# Side-chain changes in a minibinder against hydrogenase maturation protease

Target, a bacterial hydrogenase maturation protease: MAETQPRILITGVGNVLRQDDGFGIAVVHRLMERAHLPPTVRVLETGIAGIRLVQELMDGFDLLIVVDAVQRGGEPGQLYLLEAEVPDLNTYTFDDRNAFLADMHYTTPTRALTLAQALGVLPPEVYIMGCEVERDDFELGMSQAVAGAVPKAVAQIDALIAQYLGRGAVG

Starting binder: SPEELTEKFKERLREKVDEEEADELIDLLIAYWTLPEEERKEKAREILRKAKNPLVAALVVLFFFDDVKEEYKEFLKRMAAQ

This is the structural model for those sequences.
């Protein structure tokens, strides 16, 4: 394969101890169990604070897919594929940075992606594969709707990988 | 390796931030990740206490917010006094 083959990183975010918040972890574990992934595709858990993800991005990637549980007001188990909007703190004024940092609602992917952007290692294409949650209490076990979405997300990721690598997608 | 990744990040950040601040921040975020949690938190506080570049302060707070709230308040006071 030529050196110019697209390089794809897929990372899962979440906490299996909080019901549907385990979605991203469940998806990437399914991908890791595969016998064969294309050689330019890498899969990992994002890790605490997202530092593992940033370390991995230093190898250079063309596409990053972040798999995460989301709350967007849709039906539980609904899947989304969203372009990530990553703040570029280098372009912020001092006051704008303070306002952003004072917002305590940012997540681990936001932290890691923001650092990657600041360091110039963020891939040119970054997507969030999101699943609408139903429950996120401190308890093992995803809801039936979200658990049912795991194999669908894997299938969508497979299709996206095939399309991105230039392989014909079936359908 | 962690050492190779650390040096690559330092080189990129030195383009934007002075060498001492860049190196300490990258060590904190990458090379020091294996240190005991309390030691990493104290290094984060030390970096923020000395921080002069708002980008460095923002990145430390982004990753250590709950652990460096007082140091960030002091940083903001320093910036307002300039």
């Amino acid at each position: 394969m030529a050196e110019t083959q697209p390089r794809i990183l897929i990372t899962g975010v979440g906490n299996v101890l909080r019901q549907d918040d385990g979605f991203g972890i469940a998806v990437v574990h399914r991908l890791m169990e595969r016998a064969h992934l294309p050689p330019t595709v890498r899969v990992l858990e994002t890790g605490i604070a997202g530092i593992r993800l940033v370390q991995e991005l230093m190898d250079g990637f063309d596409l990053l897919i972040v798999v995460d549980a989301v709350q967007r007001g849709g039906e539980p188990g609904q899947l989304y594929l969203l372009e990530a909007e990553v703040p570029d703190l280098n372009t912020y004024t001092f006051d704008d940075r303070n306002a952003f940092l004072a917002d305590m609602h940012y997540t681990t992917p936001t932290r890691a992606l923001t650092l990657a952007q600041a360091l110039g290692v963020l891939p040119p294409e970054v997507y969030i594969m999101g699943c609408e949650v139903e429950r996120d209490d401190f308890e093992l076990g995803m809801s039936q709707a979200v658990a049912g979405a795991v194999p669908k997300a894997v299938a969508q990721i497979d299709a996206l990988i095939a399309q991105y690598l230039g392989r014909g997608a079936v359908g | 390796s962690p050492e190779e990744l650390t040096e690559k990040f330092k080189e990129r950040l030195r383009e934007k931030v002075d060498e001492e601040e860049a190196d300490e921040l990258i060590d904190l975020l990458i090379a020091y990740w294996t240190l005991p949690e309390e030691e990493r938190k104290e290094k984060a506080r030390e970096i923020l206490r000395k921080a002069k570049n708002p980008l460095v302060a923002a990145l430390v707070v982004l990753f250590f917010f709950d652990d460096v709230k007082e140091e960030y308040k002091e940083f903001l006071k320093r910036m307002a006094a300039q």

All structures and binding outcomes here were computed, and experiments might show otherwise.

Trial 1. Relative to the starting design, I30->A was predicted to favor complex formation strongly. The starting binder could not be placed reliably on the target, whereas the variant could. A30, in the binder's second helix, made no lasting target contact, so direct interactions did not explain the gain. The smaller side chain may have let the binder's helices settle differently. The change was carried forward.

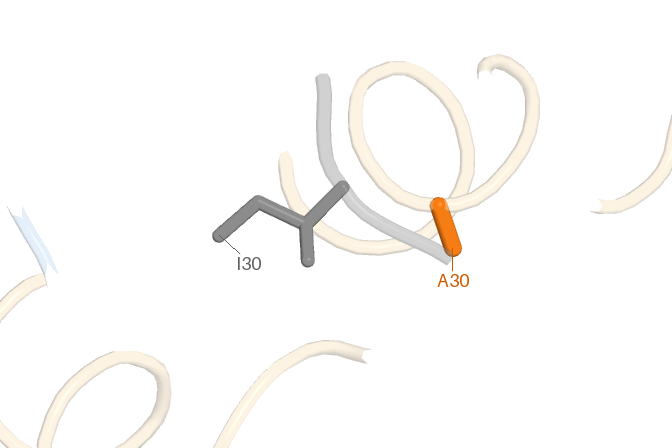
I30->A is shown with the old side chain gray and the new one orange, while target residues, blue in close-ups, lie too far away to be drawn. Only one of the repeated predictions is pictured each time, with dashes for its possible hydrogen bonds; only those that persist from model to model count as bonds in the text.

Trial 2. As a result of K8->I + L13->F + L29->Y, much predicted affinity was lost. In the binder's first helix, K8 had rested against target M58 and formed a salt bridge with target D59, while L13 had grazed target L119. Binder L29, in the second helix, had packed against target I51. The variant had no dependable binding mode. Isoleucine cannot form a salt bridge, and the larger rings may have crowded the interface, but these effects could not be separated.

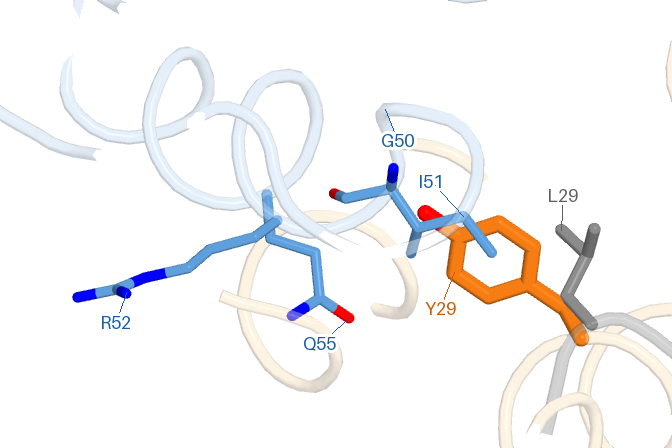
L29->Y is shown beside target G50, I51, R52 and Q55.

Trial 3. When it came to L5->A, modelled binding got much worse. L5, in the binder's first helix, had only brushed target I51 and Q55, yet shortening it left the complex without a reliable arrangement. Such faint contacts did not explain so large a loss.

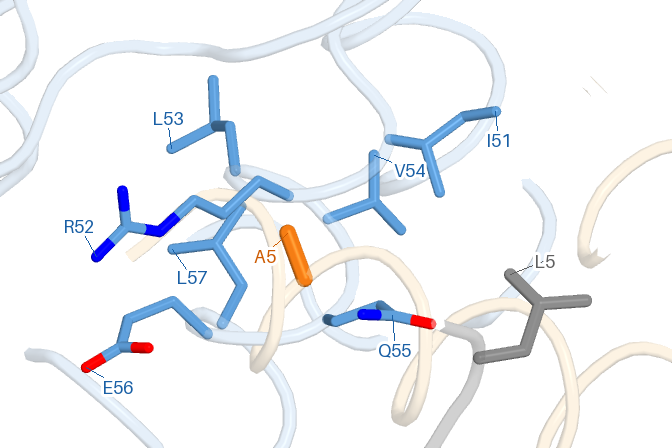
L5->A is shown near the target stretch from I51 to L57.

Trial 4. Given W33->D + L35->Q + F63->Y, the variant was expected to fall far short of the best design so far in binding. Binder W33, in the second helix, had covered target I48 and I51, and binder F63, in the fourth, had lain against target A49, R111 and L115. The binder's loop residue L35 had no steady partner. All three side chains became more polar and no convincing complex emerged, but no single change could be blamed.

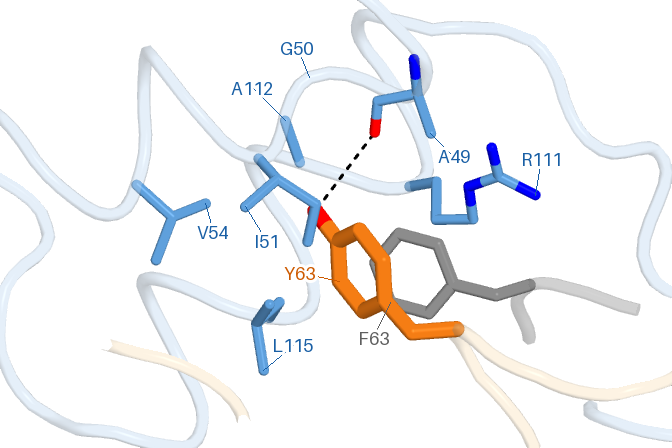
F63->Y is shown among target A49, I51, R111 and L115.

Trial 5. Where W33->D + L62->P + F65->R was made, predicted affinity fell steeply, and the binder's placement became uncertain. Besides removing the tryptophan, this trial replaced binder F65, a loop residue touching target Y106. It also replaced binder L62, which had packed against target M104, R111, T114 and L115 and made a backbone hydrogen bond to R111. Proline there could have distorted the fourth helix, although its effect was not isolated.

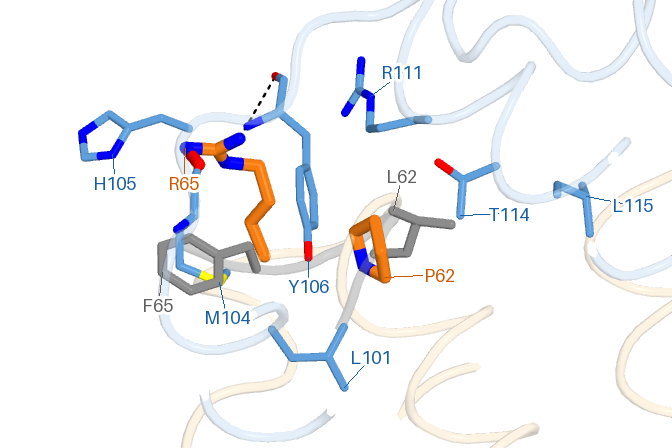
L62->P and F65->R are shown with target M104, Y106, R111, T114 and L115.

Trial 6. Relative to the best design so far, L76->Y was predicted to disfavor complex formation strongly. L76, in the binder's fifth helix, had nestled against target F94 and N98. With tyrosine, no trustworthy bound structure was found, which suggested that this spot accommodated a branched aliphatic side chain better than a longer ring tipped with a hydroxyl.

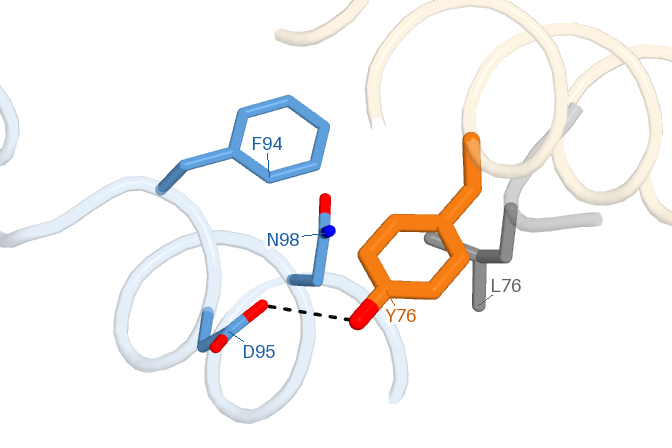
L76->Y is shown next to target F94, D95 and N98.

Trial 7. As a result of L5->G + F63->Y, a great deal of computed affinity was lost, along with any well-defined binding mode. Glycine removed the binder side chain near target I51 and Q55 and may have loosened the first helix. Tyrosine added a hydroxyl to the ring facing target A49, R111 and L115. Their separate contributions were unresolved.

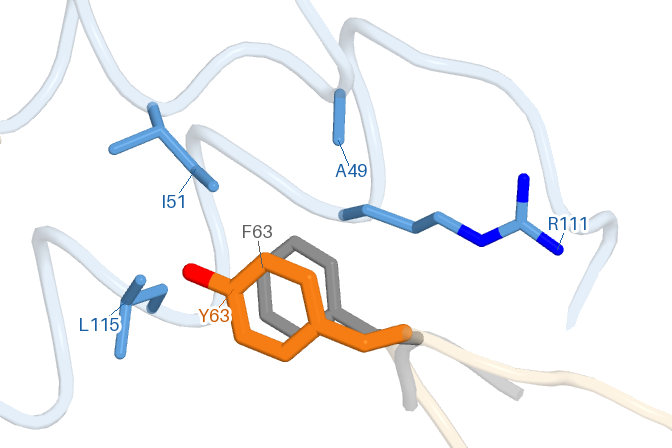
F63->Y is shown against target A49, I51, R111 and L115.

Trial 8. With W33->L + M79->I, modelled binding got much worse. Binder L33 still reached target I51 but no longer covered I48, while binder I79, in the fifth helix, kept methionine's contact with target F94. Elsewhere, binder Y32 lost its packing against target I51, as did binder L62 against target M104 and L115. The cost thus appeared to extend beyond the altered side chains, perhaps through a shift in how the binder sat.

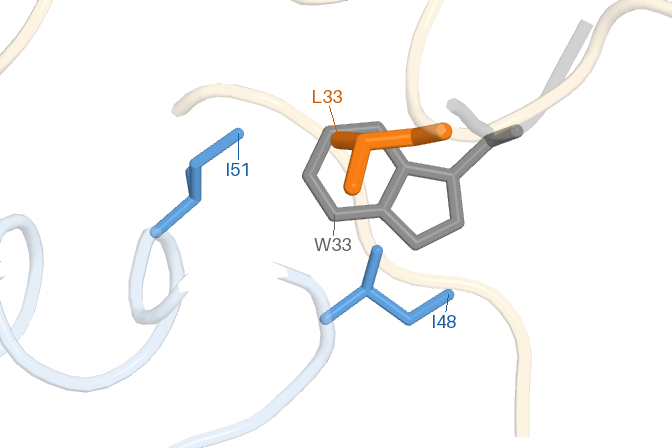
W33->L is shown with target I48 and I51.

Trial 9. Given K8->R + F9->R + L29->F, the variant was expected to bind far less well than the best design so far, and it could not be positioned with confidence. F9, in the binder's first helix, had occupied a largely nonpolar patch formed by target V54, Q55, M58, L115 and L119. Burying a charge there was plausibly costly. Binder R8 preserved the charge that had paired with target D59, and binder F29 added bulk where leucine had met target I51; either might also have contributed.

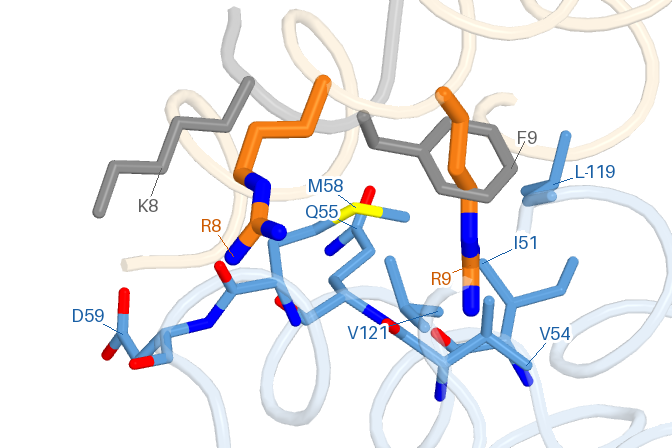
F9->R and K8->R are shown near target V54, Q55, M58, D59 and L119.

Trial 10. Where F9->M + W33->D was made, predicted affinity climbed. Binder M9, flexible and still nonpolar, kept the contacts with target V54, Q55, M58 and L119 but gave up L115. Binder D33 merely skimmed the target loop from G47 to A49. Along the binder's first helix, L5 now packed against target Q55, and R12 hydrogen-bonded to the backbone of target G120. Binder T6 traded its packing and backbone hydrogen bond with target Q55 for a side-chain hydrogen bond, and binder E4 lost its backbone bond to that residue. This resettling may have produced the gain, though neither change could be credited alone. Both were carried forward.

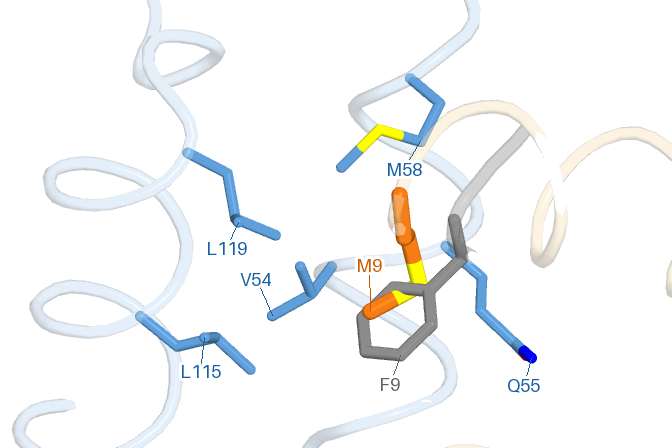
F9->M is shown among target V54, Q55, M58, L115 and L119.

Trial 11. Relative to the best design so far, L29->M + F63->E strongly disfavored complex formation in the model. Binder L29 had packed against target I51 and L115, whereas methionine scarcely reached I51. Binder E63 formed a salt bridge with target R111 but lost the ring's packing against target A49, I51, R111 and L115. Although binder L55 gained contact with target L89, binder T6 lost its hydrogen bond to target Q55, and binder K8 let go of target M58 and D59. The new charge pair apparently could not repay these losses.

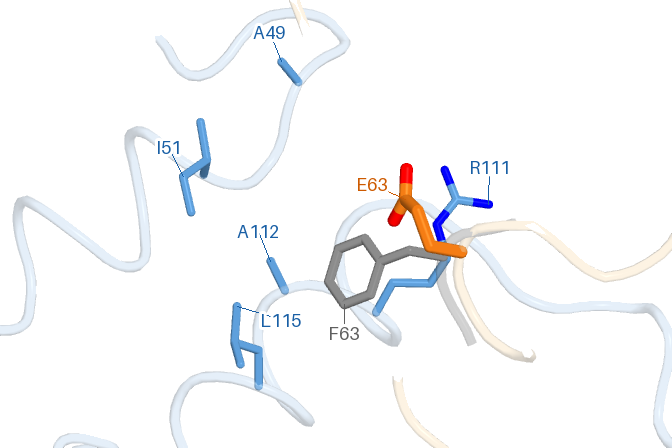
F63->E is shown beside target A49, I51, R111 and L115.

Trial 12. As a result of L5->I + F63->L, predicted affinity dropped sharply. Binder I5 still met target Q55. Binder L63 retained packing with target R111 and L115 but lost A49, I51 and the backbone hydrogen bond to R111. The same interactions of binder T6 and K8 disappeared as in trial 11, despite fresh packing by binder Y32, L55 and L62. Nonpolar character alone may have been insufficient at position 63 without the reach of an aromatic ring.

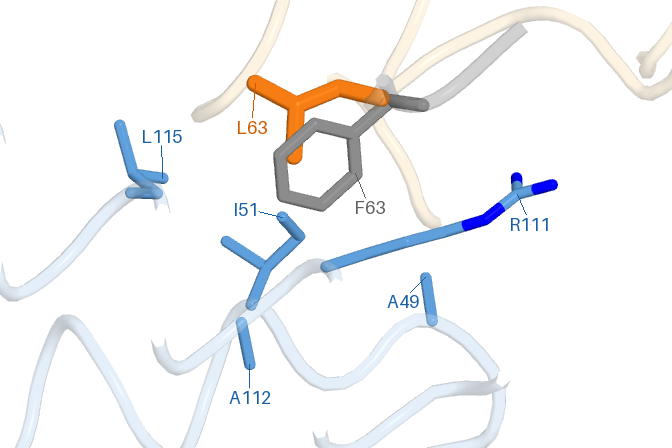
F63->L is shown with target A49, I51, R111 and L115.

Trial 13. When it came to D33->L, computed binding got much worse. Binder D33 had lain lightly against target G47, I48 and A49, and leucine left no reliable complex. Aspartate may have suited a partly solvated edge. Yet tryptophan had supported a complex earlier, so polarity was at best a partial explanation.

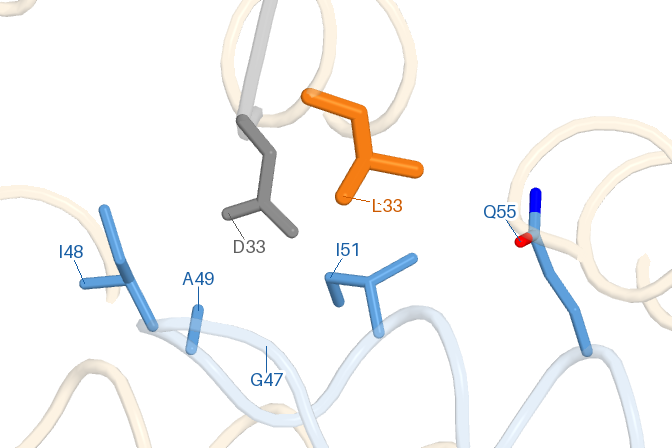
D33->L is shown near target G47, I48, A49 and I51.

Trial 14. Given L5->A + E39->D + F65->G, the variant was expected to surpass the best design so far in binding. Binder A5 still packed against target Q55, and position 39, in the binder's third helix, remained without a steady target partner. Binder G65 only grazed target M104, where phenylalanine had packed. These contacts did not explain the improvement. L5->A had been harmful alone in trial 3, so its effect seemed to depend on the surrounding sequence. All three changes were carried forward.

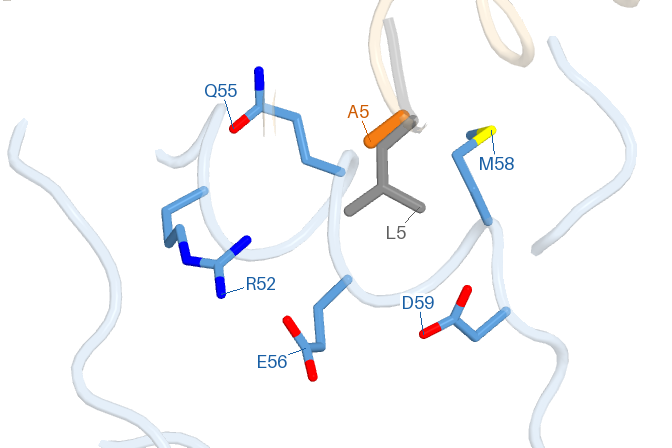
L5->A is shown beside target R52, Q55, E56, M58 and D59.

Trial 15. Where A5->G + R12->P + P54->V was made, predicted affinity slipped a long way. Binder G5 only brushed target Q55 and M58. Binder P12 stayed against target L119 but lost arginine's hydrogen bond to the backbone of target G120. Closer packing of binder V54, in the fourth helix, against target R97 did not compensate, nor did a hydrogen bond from binder K16 to the backbone of target A118. Glycine and proline may both have destabilized the first helix.

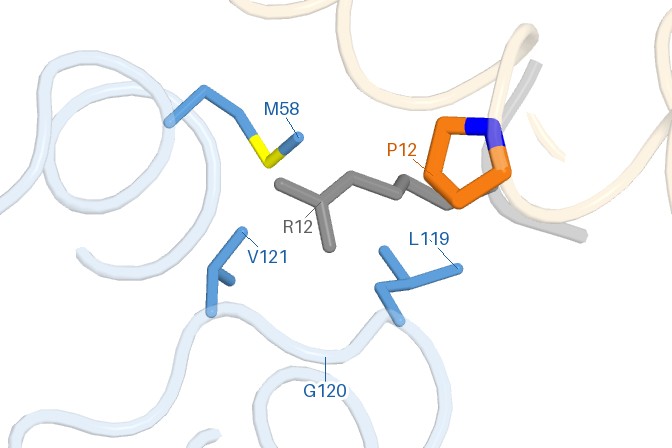
R12->P is shown with target M58, L119, G120 and V121.

Trial 16. Relative to the best design so far, D33->H + D66->G was predicted to make complex formation far less favorable. The binder sat differently on the target. Its residue 33 left the target's G47 to A49 loop, packing against target F94 and hydrogen-bonding to target D95. Its residue 66, in the fifth helix, exchanged faint contact with target M104 and H105 for faint contact with A118. The histidine's interactions therefore belonged to another, apparently poorer, arrangement.

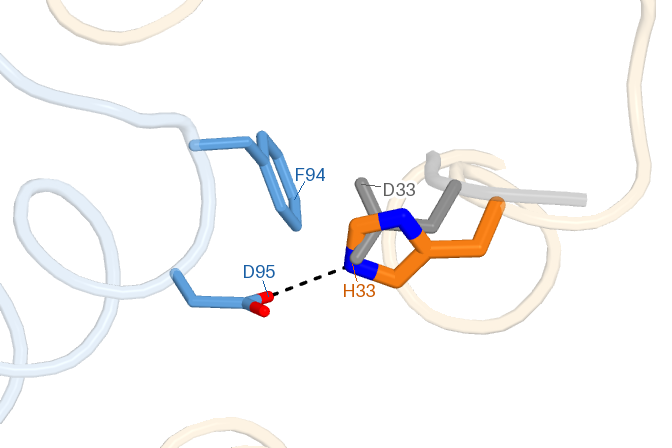
D33->H is shown next to target F94 and D95.

Trial 17. As a result of P2->E + E15->K + F63->Y, predicted affinity was essentially neither gained nor lost. In the binder's first helix, position 2 still grazed target Q55 and position 15 still lacked a steady partner. Binder Y63 kept the ring's packing, added contact with target A49 and hydrogen-bonded to the backbone of target A49 and R111. Binder R12 gained packing with target V121 and binder K16 a hydrogen bond to target N90, but binder L29 lost target I51. Tyrosine, present in the unsuccessful trials 4 and 7, was thus tolerated in this setting. The changes were not kept.

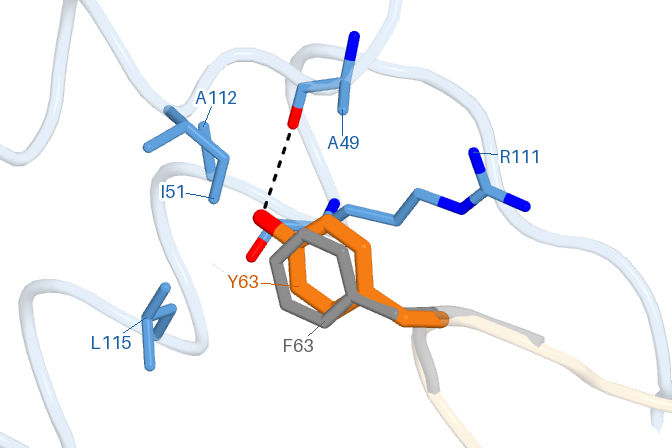
F63->Y is shown among target A49, I51, R111, A112 and L115.

The best design overall came from trial 14 and carried L5->A + F9->M + I30->A + W33->D + E39->D + F65->G. It had a confidently modelled interface and was predicted to bind far better than the start.

Final binder: SPEEATEKMKERLREKVDEEEADELIDLLAAYDTLPEEDRKEKAREILRKAKNPLVAALVVLFFGDDVKEEYKEFLKRMAAQ

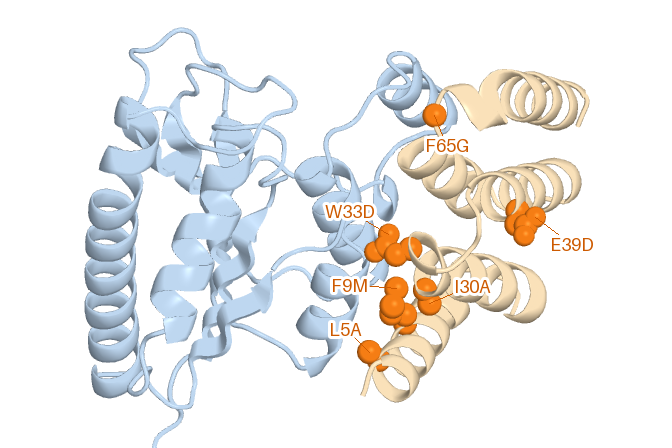
The final complex is shown with the target pale blue, the binder pale orange and the side chains that differ from the start as orange spheres.

The predictions favored broad nonpolar contact, bordered by polar interactions. Binder L29 and an aromatic ring at position 63 covered target I51 and L115, while binder M9 and L13 met target L119. Binder V61 lay against target L101 and M104, binder L62 against target F100, Y106, R111 and T114, and binder L76 and M79 against target F94. Around this surface, binder T6, K8, R12 and Y72 made polar links to target Q55, D59, G120 and N98, respectively. Alanine was preferred to isoleucine at binder position 30, and aspartate to leucine at 33, despite little or no target contact.

The predictions also argued against tyrosine at binder position 76. Less certainly, because the changes came in groups, they disfavored a charge at 9, loss of the ring at 63, replacement of L29, glycine at 5, and proline at 12 or 62. A new salt bridge or hydrogen bond brought no predicted benefit when established packing was lost alongside it.